# Notebook: a nanobody against a FeoA family protein

At the middle of this site, an isoleucine stands exposed on a helix of the target, a greasy side chain that the starting nanobody already met with residues from several of its loops. The target was a FeoA family protein from an unclassified Hydrogenobaculum; proteins of this family are generally linked to bacterial iron uptake. Nothing here was measured: the structures were computed, and each reported effect rests on how a structure prediction model scored the interface.

Target sequence: MRLVEATQDKELKIKGYVVKGHNENPGWKRKLISMGIVPGVSVKILRKDDRNMILKVYNSRISICNCLADKVEVE

Starting nanobody sequence: QVQLQESGGGLVQPGGSLRLSCAASGTTISDHFMGWYRQAPGKERELVASIDSDGDTYYAESVEGRFTISRDNVKNTLYLQMNSLKPEDTAMYYCRDFQANSWGQGTQVTVSS

Numbering simply runs along each chain and follows no antibody scheme. The isoleucine is I33 of the target. Around it lie helix residues R30, S34 and M35, strand residues G40, V41, V57, S60 and I62, and loop residues N25, G36, V38, P39 and Y58. In the starting design, binder F33 in CDR1, L47 in the framework, Y58 in CDR2 and F98 in CDR3 all packed against target I33. Both chains have a Y58, so the owner is stated each time.

1. The first candidate carried Y59H+N101L. Binder Y59, in CDR2, had given a backbone hydrogen bond to target N25, while N101, late in CDR3, had packed on target Y58. The pair was predicted to weaken binding greatly, and the starting design stayed the best design so far. The model settled on no reliable placement for this candidate, so there were no new contacts to read and no way to divide the blame between the two mutations.

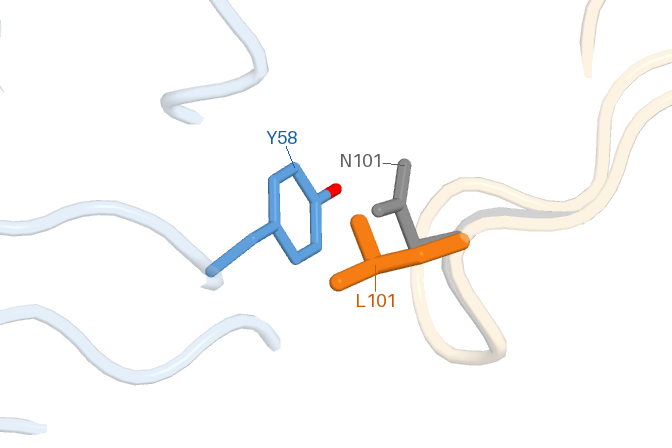
Close-up of N101L laid onto the earlier design's pose, with the old side chain in gray, the new one in orange and target Y58 in blue. Dashes in these pictures mark polar contacts in a single prediction; the description keeps to bonds found in a majority of the models.

2. The next candidate had the single mutation R96T, at the start of CDR3. Binder R96 had made only slight contact with target S34 and Y58. Even so, the calculation strongly disfavored the change, and R96 was kept. No trustworthy pose came out. Threonine is shorter and carries no charge, but contacts as slight as those of R96 do not explain so large an effect.

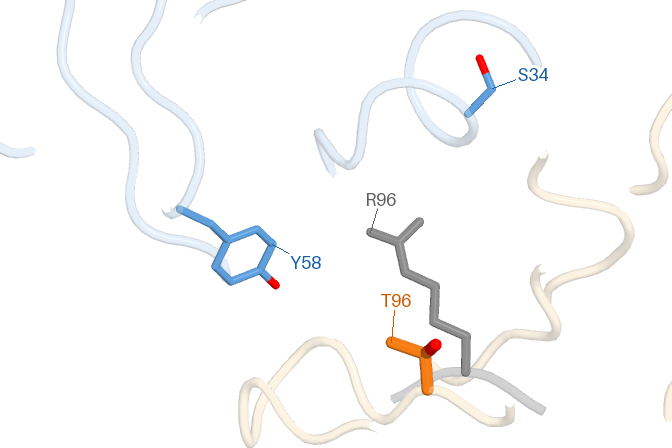
Close-up of R96T near target S34 and Y58.

3. This candidate combined R96E+F98L, both in CDR3. R96 had its light contact with target S34 and Y58; F98 had packed on target I33, G36 and V38 and given a backbone hydrogen bond to target Y58. Affinity was expected to drop sharply, so neither mutation was carried forward. Again the model could not place the binder with confidence. One mutation reversed a charge and the other removed an aromatic ring, and the result does not separate them.

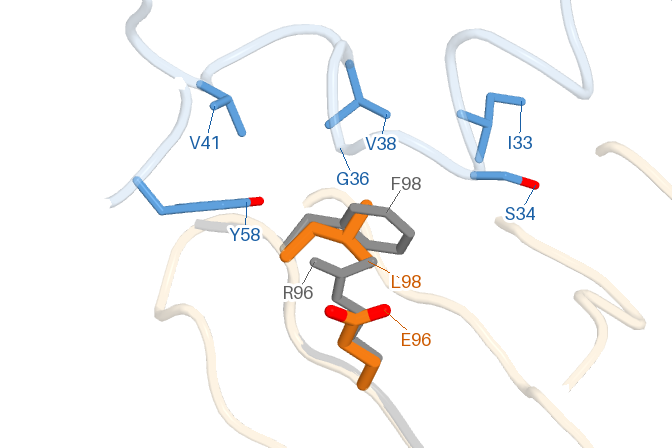
Close-up of R96E and F98L laid onto the earlier design's pose, with target I33, S34, G36, V38, V41 and Y58.

4. Y58F+Y59M changed two neighbors in CDR2. Binder Y58 had packed on target N25, R30 and I33, and Y59 had supplied the backbone hydrogen bond to target N25. The pair was predicted to strengthen binding and became the best design so far. F58 kept all three of the old contacts and added target K29, while M59 made only marginal contact with N25. Losing a polar hydroxyl may suit the side of the ring that faces I33, though the share owed to M59 is unknown.

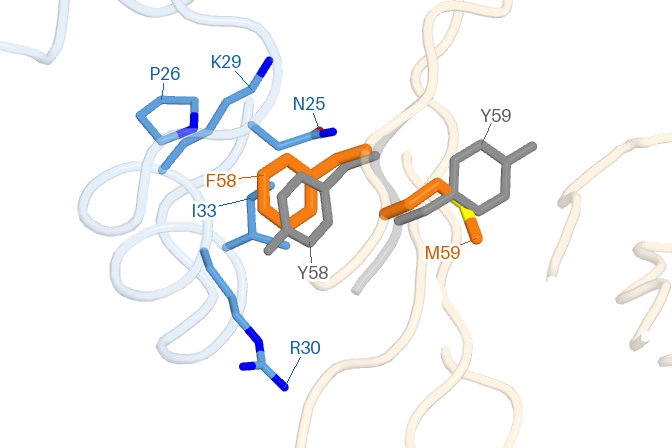
Close-up of Y58F and Y59M, with target N25, P26, K29, R30 and I33.

5. Built on that design, the next candidate carried F33H+F98L. Binder F33, in CDR1, had packed on target I33, V38 and P39; F98 had covered I33, G36 and V38 from CDR3. The complex was predicted to be severely destabilized, and both phenylalanines stayed. No dependable pose was found. Both mutations took a large nonpolar ring away from a nonpolar patch, which is a plausible cause, but the two cannot be told apart.

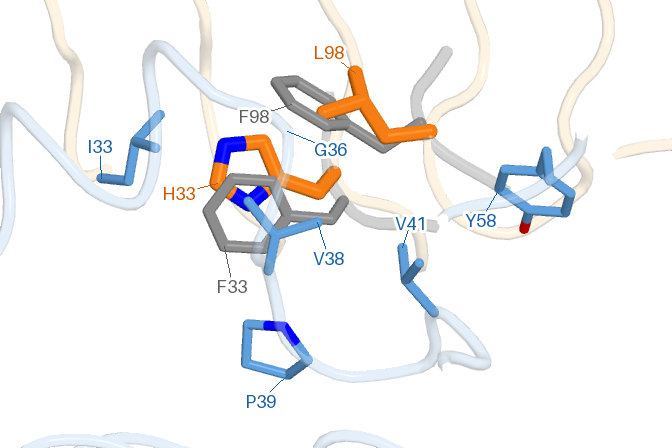
Close-up of F33H and F98L, with target I33, G36, V38, P39, V41 and Y58.

6. F33V+F58W came next. F33 had packed on target I33, V38 and P39, and F58 on target N25, K29, R30 and I33. The calculation disfavored the pair by a wide margin, leaving the best design so far unchanged. With the binder's position unresolved, no contacts could be compared. Valine is smaller than phenylalanine and tryptophan is larger, so a poor fit at either position, or at both, could be responsible.

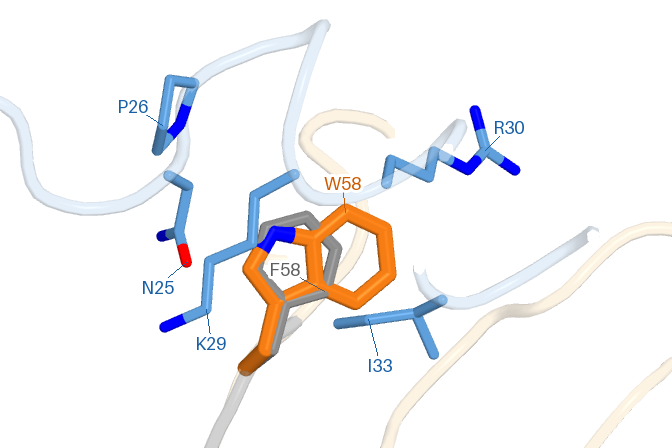
Close-up of F58W laid onto the earlier design's pose, with target N25, P26, K29, R30 and I33.

7. In this candidate F58Y restored the starting residue in CDR2, and Q99W altered CDR3. F58 had packed on target N25, K29, R30 and I33; the side chain of Q99 had hydrogen-bonded to the backbone of target P39. Affinity was expected to fall, and F58 and Q99 were retained. Y58 now packed only on N25 and R30. W99 kept the bond to P39, packed on target G40 and added a backbone hydrogen bond to target Y58. The loss of packing on K29 and I33 may have outweighed those gains.

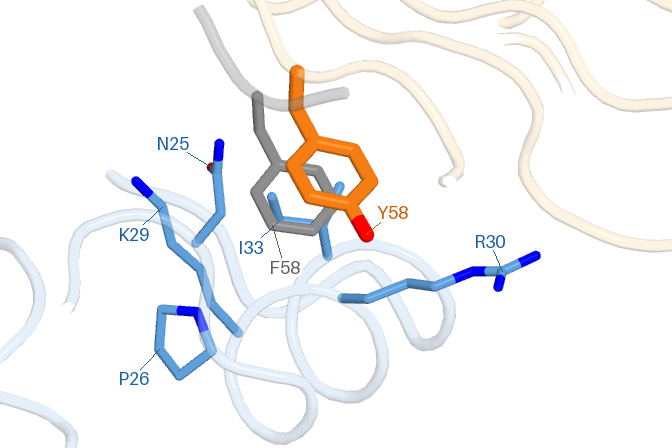
Close-up of F58Y, with target N25, P26, K29, R30 and I33.

8. S50D+F98L paired a CDR2 mutation with one in CDR3. S50 had only grazed target I33, whereas F98 had packed on I33, G36 and V38. This candidate was predicted to bind far more weakly, and S50 and F98 remained. The model gave no clear pose. A charged aspartate beside a nonpolar isoleucine is an unpromising match, but F98L was present too, so the cause stays open.

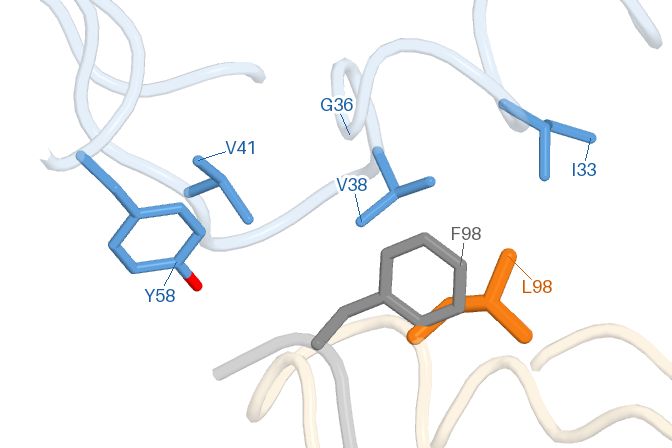
Close-up of F98L, with target I33, G36, V38, V41 and Y58.

9. F58Y+F98P was tried next. F58 had its packing on target N25, K29, R30 and I33, and F98 had its packing on I33, G36 and V38 plus the backbone hydrogen bond to target Y58. The complex was predicted to be destabilized, so the best design so far held. The whole binder shifted. P98 reached only target V38 and G40, and Y58 packed on R30, I33 and S34. Binder D52 and D56 formed salt bridges with target K29, while the one between binder E46 and target R30 was lost. New charge pairs apparently did not make up for the old arrangement.

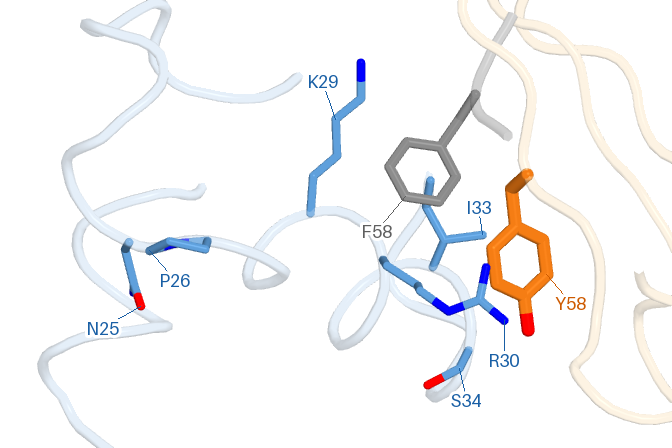
Close-up of F58Y, with target N25, P26, K29, R30, I33 and S34.

10. F98Y was made alone. F98 had packed on target I33, G36 and V38, with its backbone bonded to target Y58. The calculation favored this mutation, and Y98 joined F58 and M59 in the best design so far. All the earlier contacts at this position stayed, and the new side chain added a hydrogen bond to the backbone of I33. Binder Y37 lost its bond to the backbone of target S34. The likely gain is a polar group added to a ring that kept its packing.

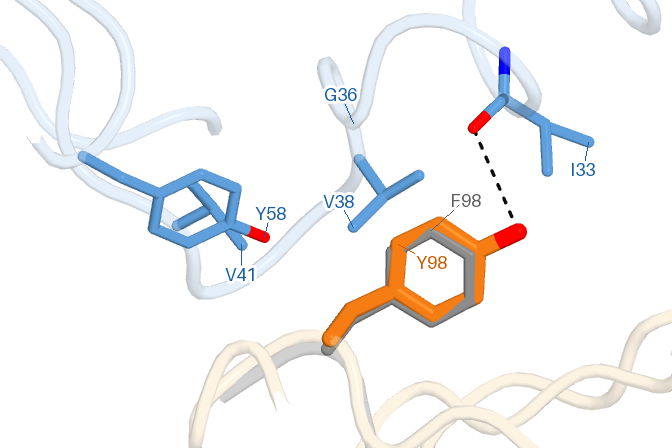
Close-up of F98Y, with target I33, G36, V38, V41 and Y58.

11. Y98N tested the same CDR3 position, again alone. Y98 had combined packing on target I33, G36 and V38 with a hydrogen bond to the backbone of I33. Binding was predicted to weaken greatly, and Y98 was kept. No pose could be relied on. Asparagine is polar but small and has no ring, which probably leaves the nonpolar patch poorly covered.

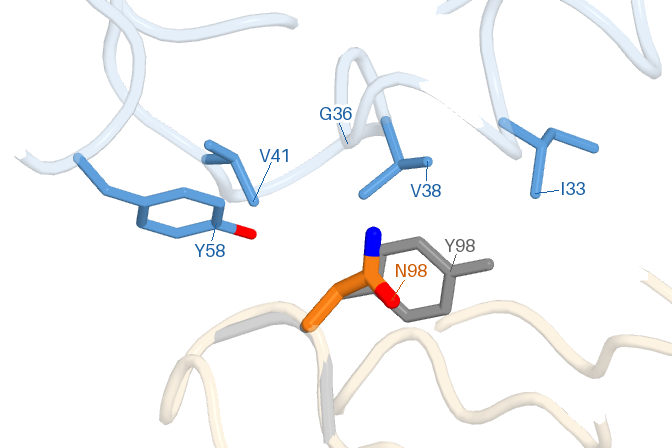
Close-up of Y98N laid onto the earlier design's pose, with target I33, G36, V38, V41 and Y58.

12. Y98H+N101M changed two CDR3 residues. Y98 had the contacts just described, and N101 had packed on target Y58. A large loss of affinity was expected, so neither mutation was carried forward. H98 still packed on I33 and V38 and kept the backbone bond to target Y58, but it lost G36 and the side-chain bond to I33. M101 still packed on target Y58, and binder R96 gained a hydrogen bond to the backbone of S34. Histidine's smaller, more polar ring may suit this patch less well, though the pairing leaves that unproven.

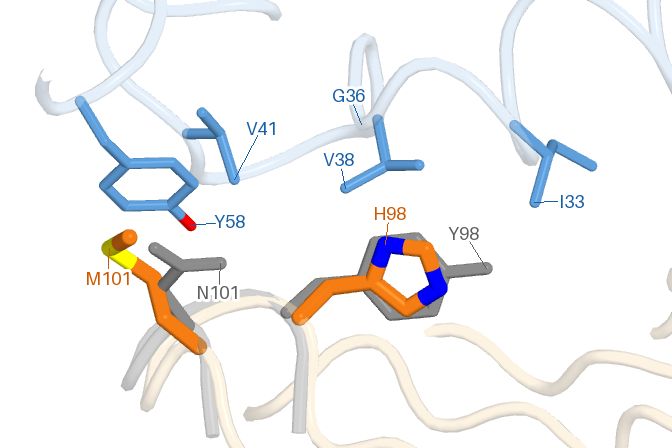
Close-up of Y98H and N101M, with target I33, G36, V38, V41 and Y58.

13. Y98L was a single mutation. Y98 had packed on target I33, G36 and V38 and bonded to the backbones of I33 and, through its own backbone, target Y58. The complex was predicted to be strongly destabilized; Y98 stayed. L98 packed on I33 and V38 but lost G36 and both hydrogen bonds. Leucine is nonpolar, yet it has neither the ring nor the hydroxyl, so greasiness alone seems not to be enough here.

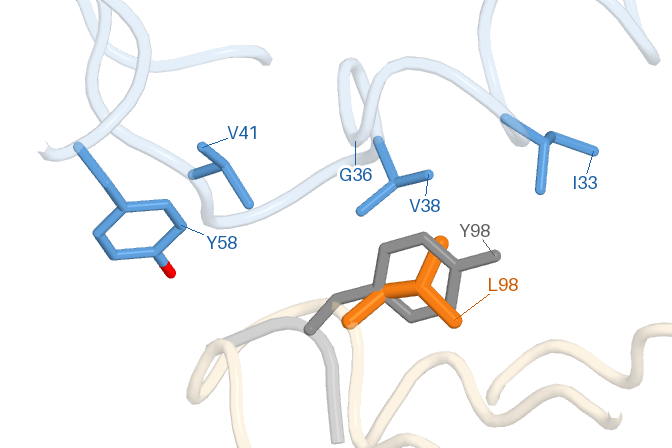
Close-up of Y98L, with target I33, G36, V38, V41 and Y58.

14. S50W+N101W placed two tryptophans, one in CDR2 and one in CDR3. S50 had only brushed target I33; N101 had packed on target Y58. The calculation disfavored the pair heavily, and the best design so far did not change. W50 packed on I33, and W101 on target G36, V57 and Y58. Meanwhile the salt bridge between binder E46 and target R30 disappeared, as did L47's packing on I33. Crowding by the bulky W50 is one possible cause, but the pair does not settle it.

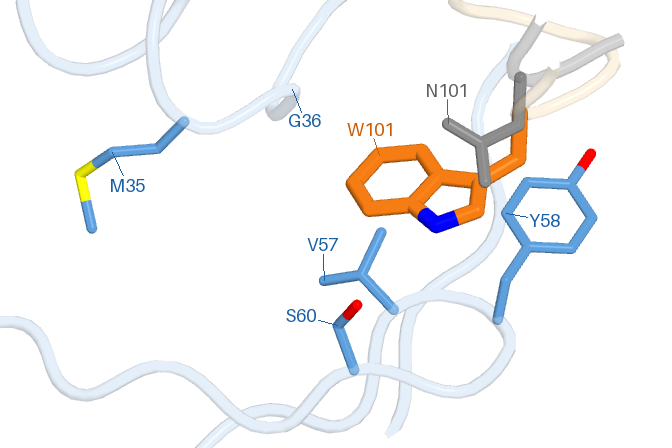
Close-up of N101W, with target M35, G36, V57, Y58 and S60.

15. Q99H+N101W kept S50 and changed two CDR3 residues. Q99 had packed on target G40 in this design, and N101 on target Y58. The pair was predicted to strengthen binding, so H99 and W101 entered the best design so far. H99 packed on G40, hydrogen-bonded to the backbone of P39 and gave a backbone bond to target Y58. W101 packed on target G36, V57, Y58, S60 and I62 and hydrogen-bonded to S60. A large aromatic side chain probably covers this surface better than asparagine, but the contribution of H99 was not isolated.

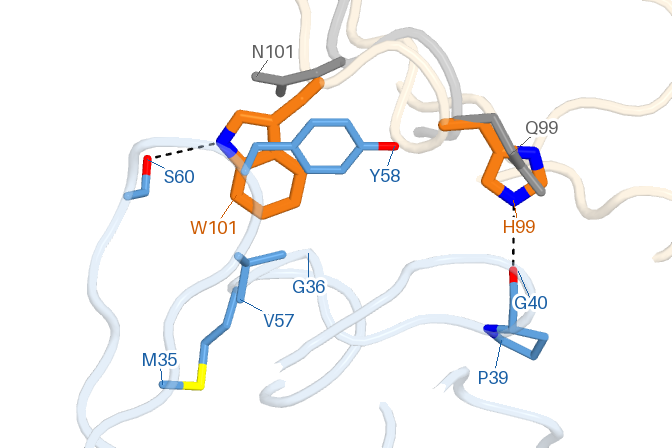
Close-up of Q99H and N101W, with target M35, G36, P39, G40, V57, Y58 and S60.

16. W101M was then tried alone. W101 had packed on target G36, V57, Y58, S60 and I62, with a hydrogen bond to S60. Affinity was expected to fall steeply, and W101 was kept. M101 packed only on target Y58, and binder Y37 no longer packed on S34. Methionine is nonpolar but smaller and not aromatic, which fits the loss of reach.

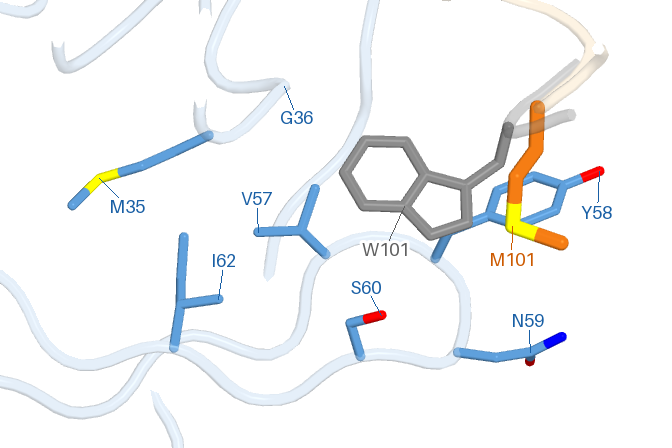
Close-up of W101M, with target M35, G36, V57, Y58, N59, S60 and I62.

17. H99R+W101N altered both of those CDR3 residues. H99 had held the backbone of target P39 and packed on G40; W101 had its broad contact running from G36 to I62. Binding was predicted to weaken, though less severely than with W101M, and H99 and W101 remained. R99 kept only its backbone bond to target Y58, N101 packed only on that same tyrosine, and binder R96 lost its bond to the backbone of S34. The shrunken contact is a reasonable explanation, shared between the two mutations.

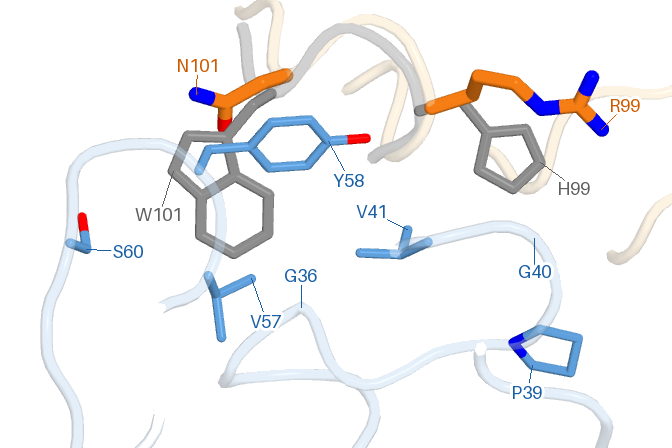
Close-up of H99R and W101N, with target G36, P39, G40, V41, V57, Y58 and S60.

18. S50H was a single mutation in CDR2, where S50 had barely met target I33. The calculation disfavored it strongly, and S50 was retained. H50 did pack on I33, but the binder shifted and Y37 lost its hydrogen bonds to the backbones of I33 and S34 along with its packing on S34. The larger side chain may have pushed the binder out of place.

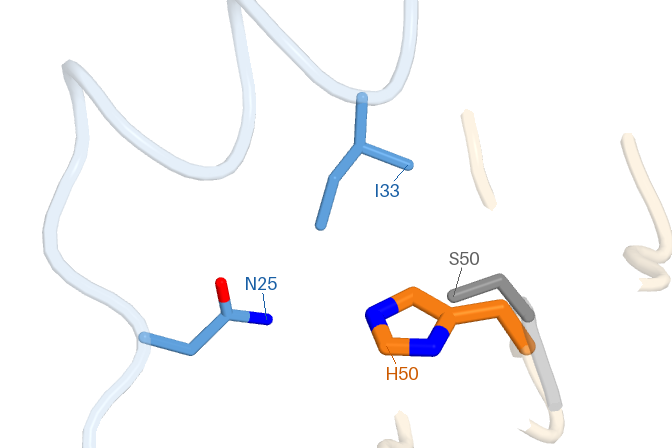
Close-up of S50H, with target N25 and I33.

19. Y98W returned to the center of CDR3. Y98 had packed on target I33, G36 and V38 and hydrogen-bonded to the backbone of I33. The complex was predicted to be greatly destabilized, so Y98 stayed. The model offered no pose worth interpreting. Tryptophan is aromatic but larger than tyrosine, so size may be the difficulty.

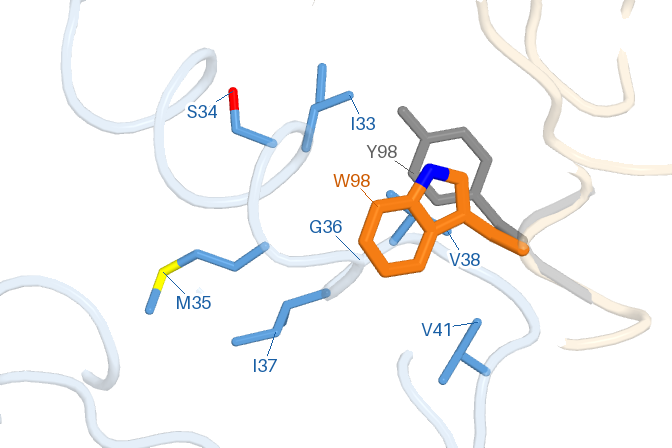
Close-up of Y98W laid onto the earlier design's pose, with target I33, S34, M35, G36, I37, V38 and V41.

The overall best was therefore the design from candidate 15, which differs from the start by Y58F, Y59M, F98Y, Q99H and N101W. It was predicted to bind far more strongly than the starting design, with a confidently modelled interface.

Final nanobody sequence: QVQLQESGGGLVQPGGSLRLSCAASGTTISDHFMGWYRQAPGKERELVASIDSDGDTFMAESVEGRFTISRDNVKNTLYLQMNSLKPEDTAMYYCRDYHAWSWGQGTQVTVSS

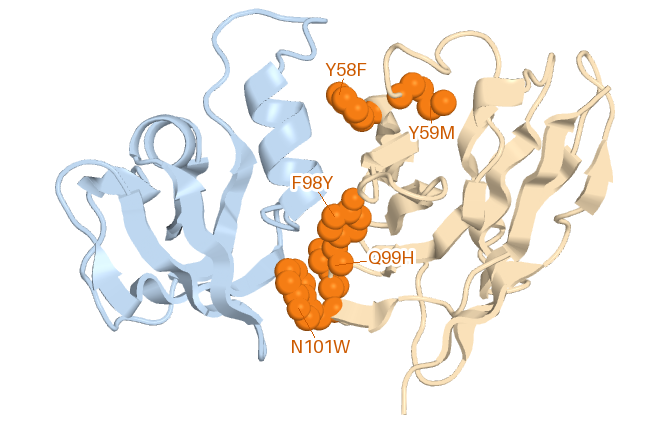
The whole final complex, with the target in pale blue, the binder in pale orange and the side chains that differ from the start as orange spheres.

What this target wants from a binder

The predictions favor aromatic side chains around target I33, each of a particular size. Binder position 98 gave the clearest lesson. Tyrosine did better than phenylalanine, and leucine, asparagine and tryptophan each failed badly as single mutations. The position appears to need a ring of about tyrosine's size that can also hydrogen-bond to the backbone of I33.

Position 101 favored tryptophan, which spread over target G36, V57, Y58, S60 and I62. Replacing it with methionine alone was costly. Its arrival was tested only alongside Q99H, so histidine at 99, which met P39 and G40, is a promising choice rather than a proven one.

In CDR2, phenylalanine at 58 was favored, with the caution that every test there included a second mutation. Position 50 seems to want a small side chain: histidine alone was strongly disfavored, and aspartate and tryptophan did badly in pairs. F33 should probably stay, since both candidates that replaced it were predicted to be much weaker, although each also carried another mutation. R96 is worth keeping as well. Its loss alone was very costly, and in the final model it hydrogen-bonded to the backbone of S34. Y37 and L47 were never mutated, but both touched I33 and S34 in the final model.

What the predictions disfavor is bulk at position 50, a side chain without a ring at 98 and a small one at 101. New contacts alone were a poor guide: several candidates gained some and were still predicted to bind less well, often when established contacts elsewhere were lost.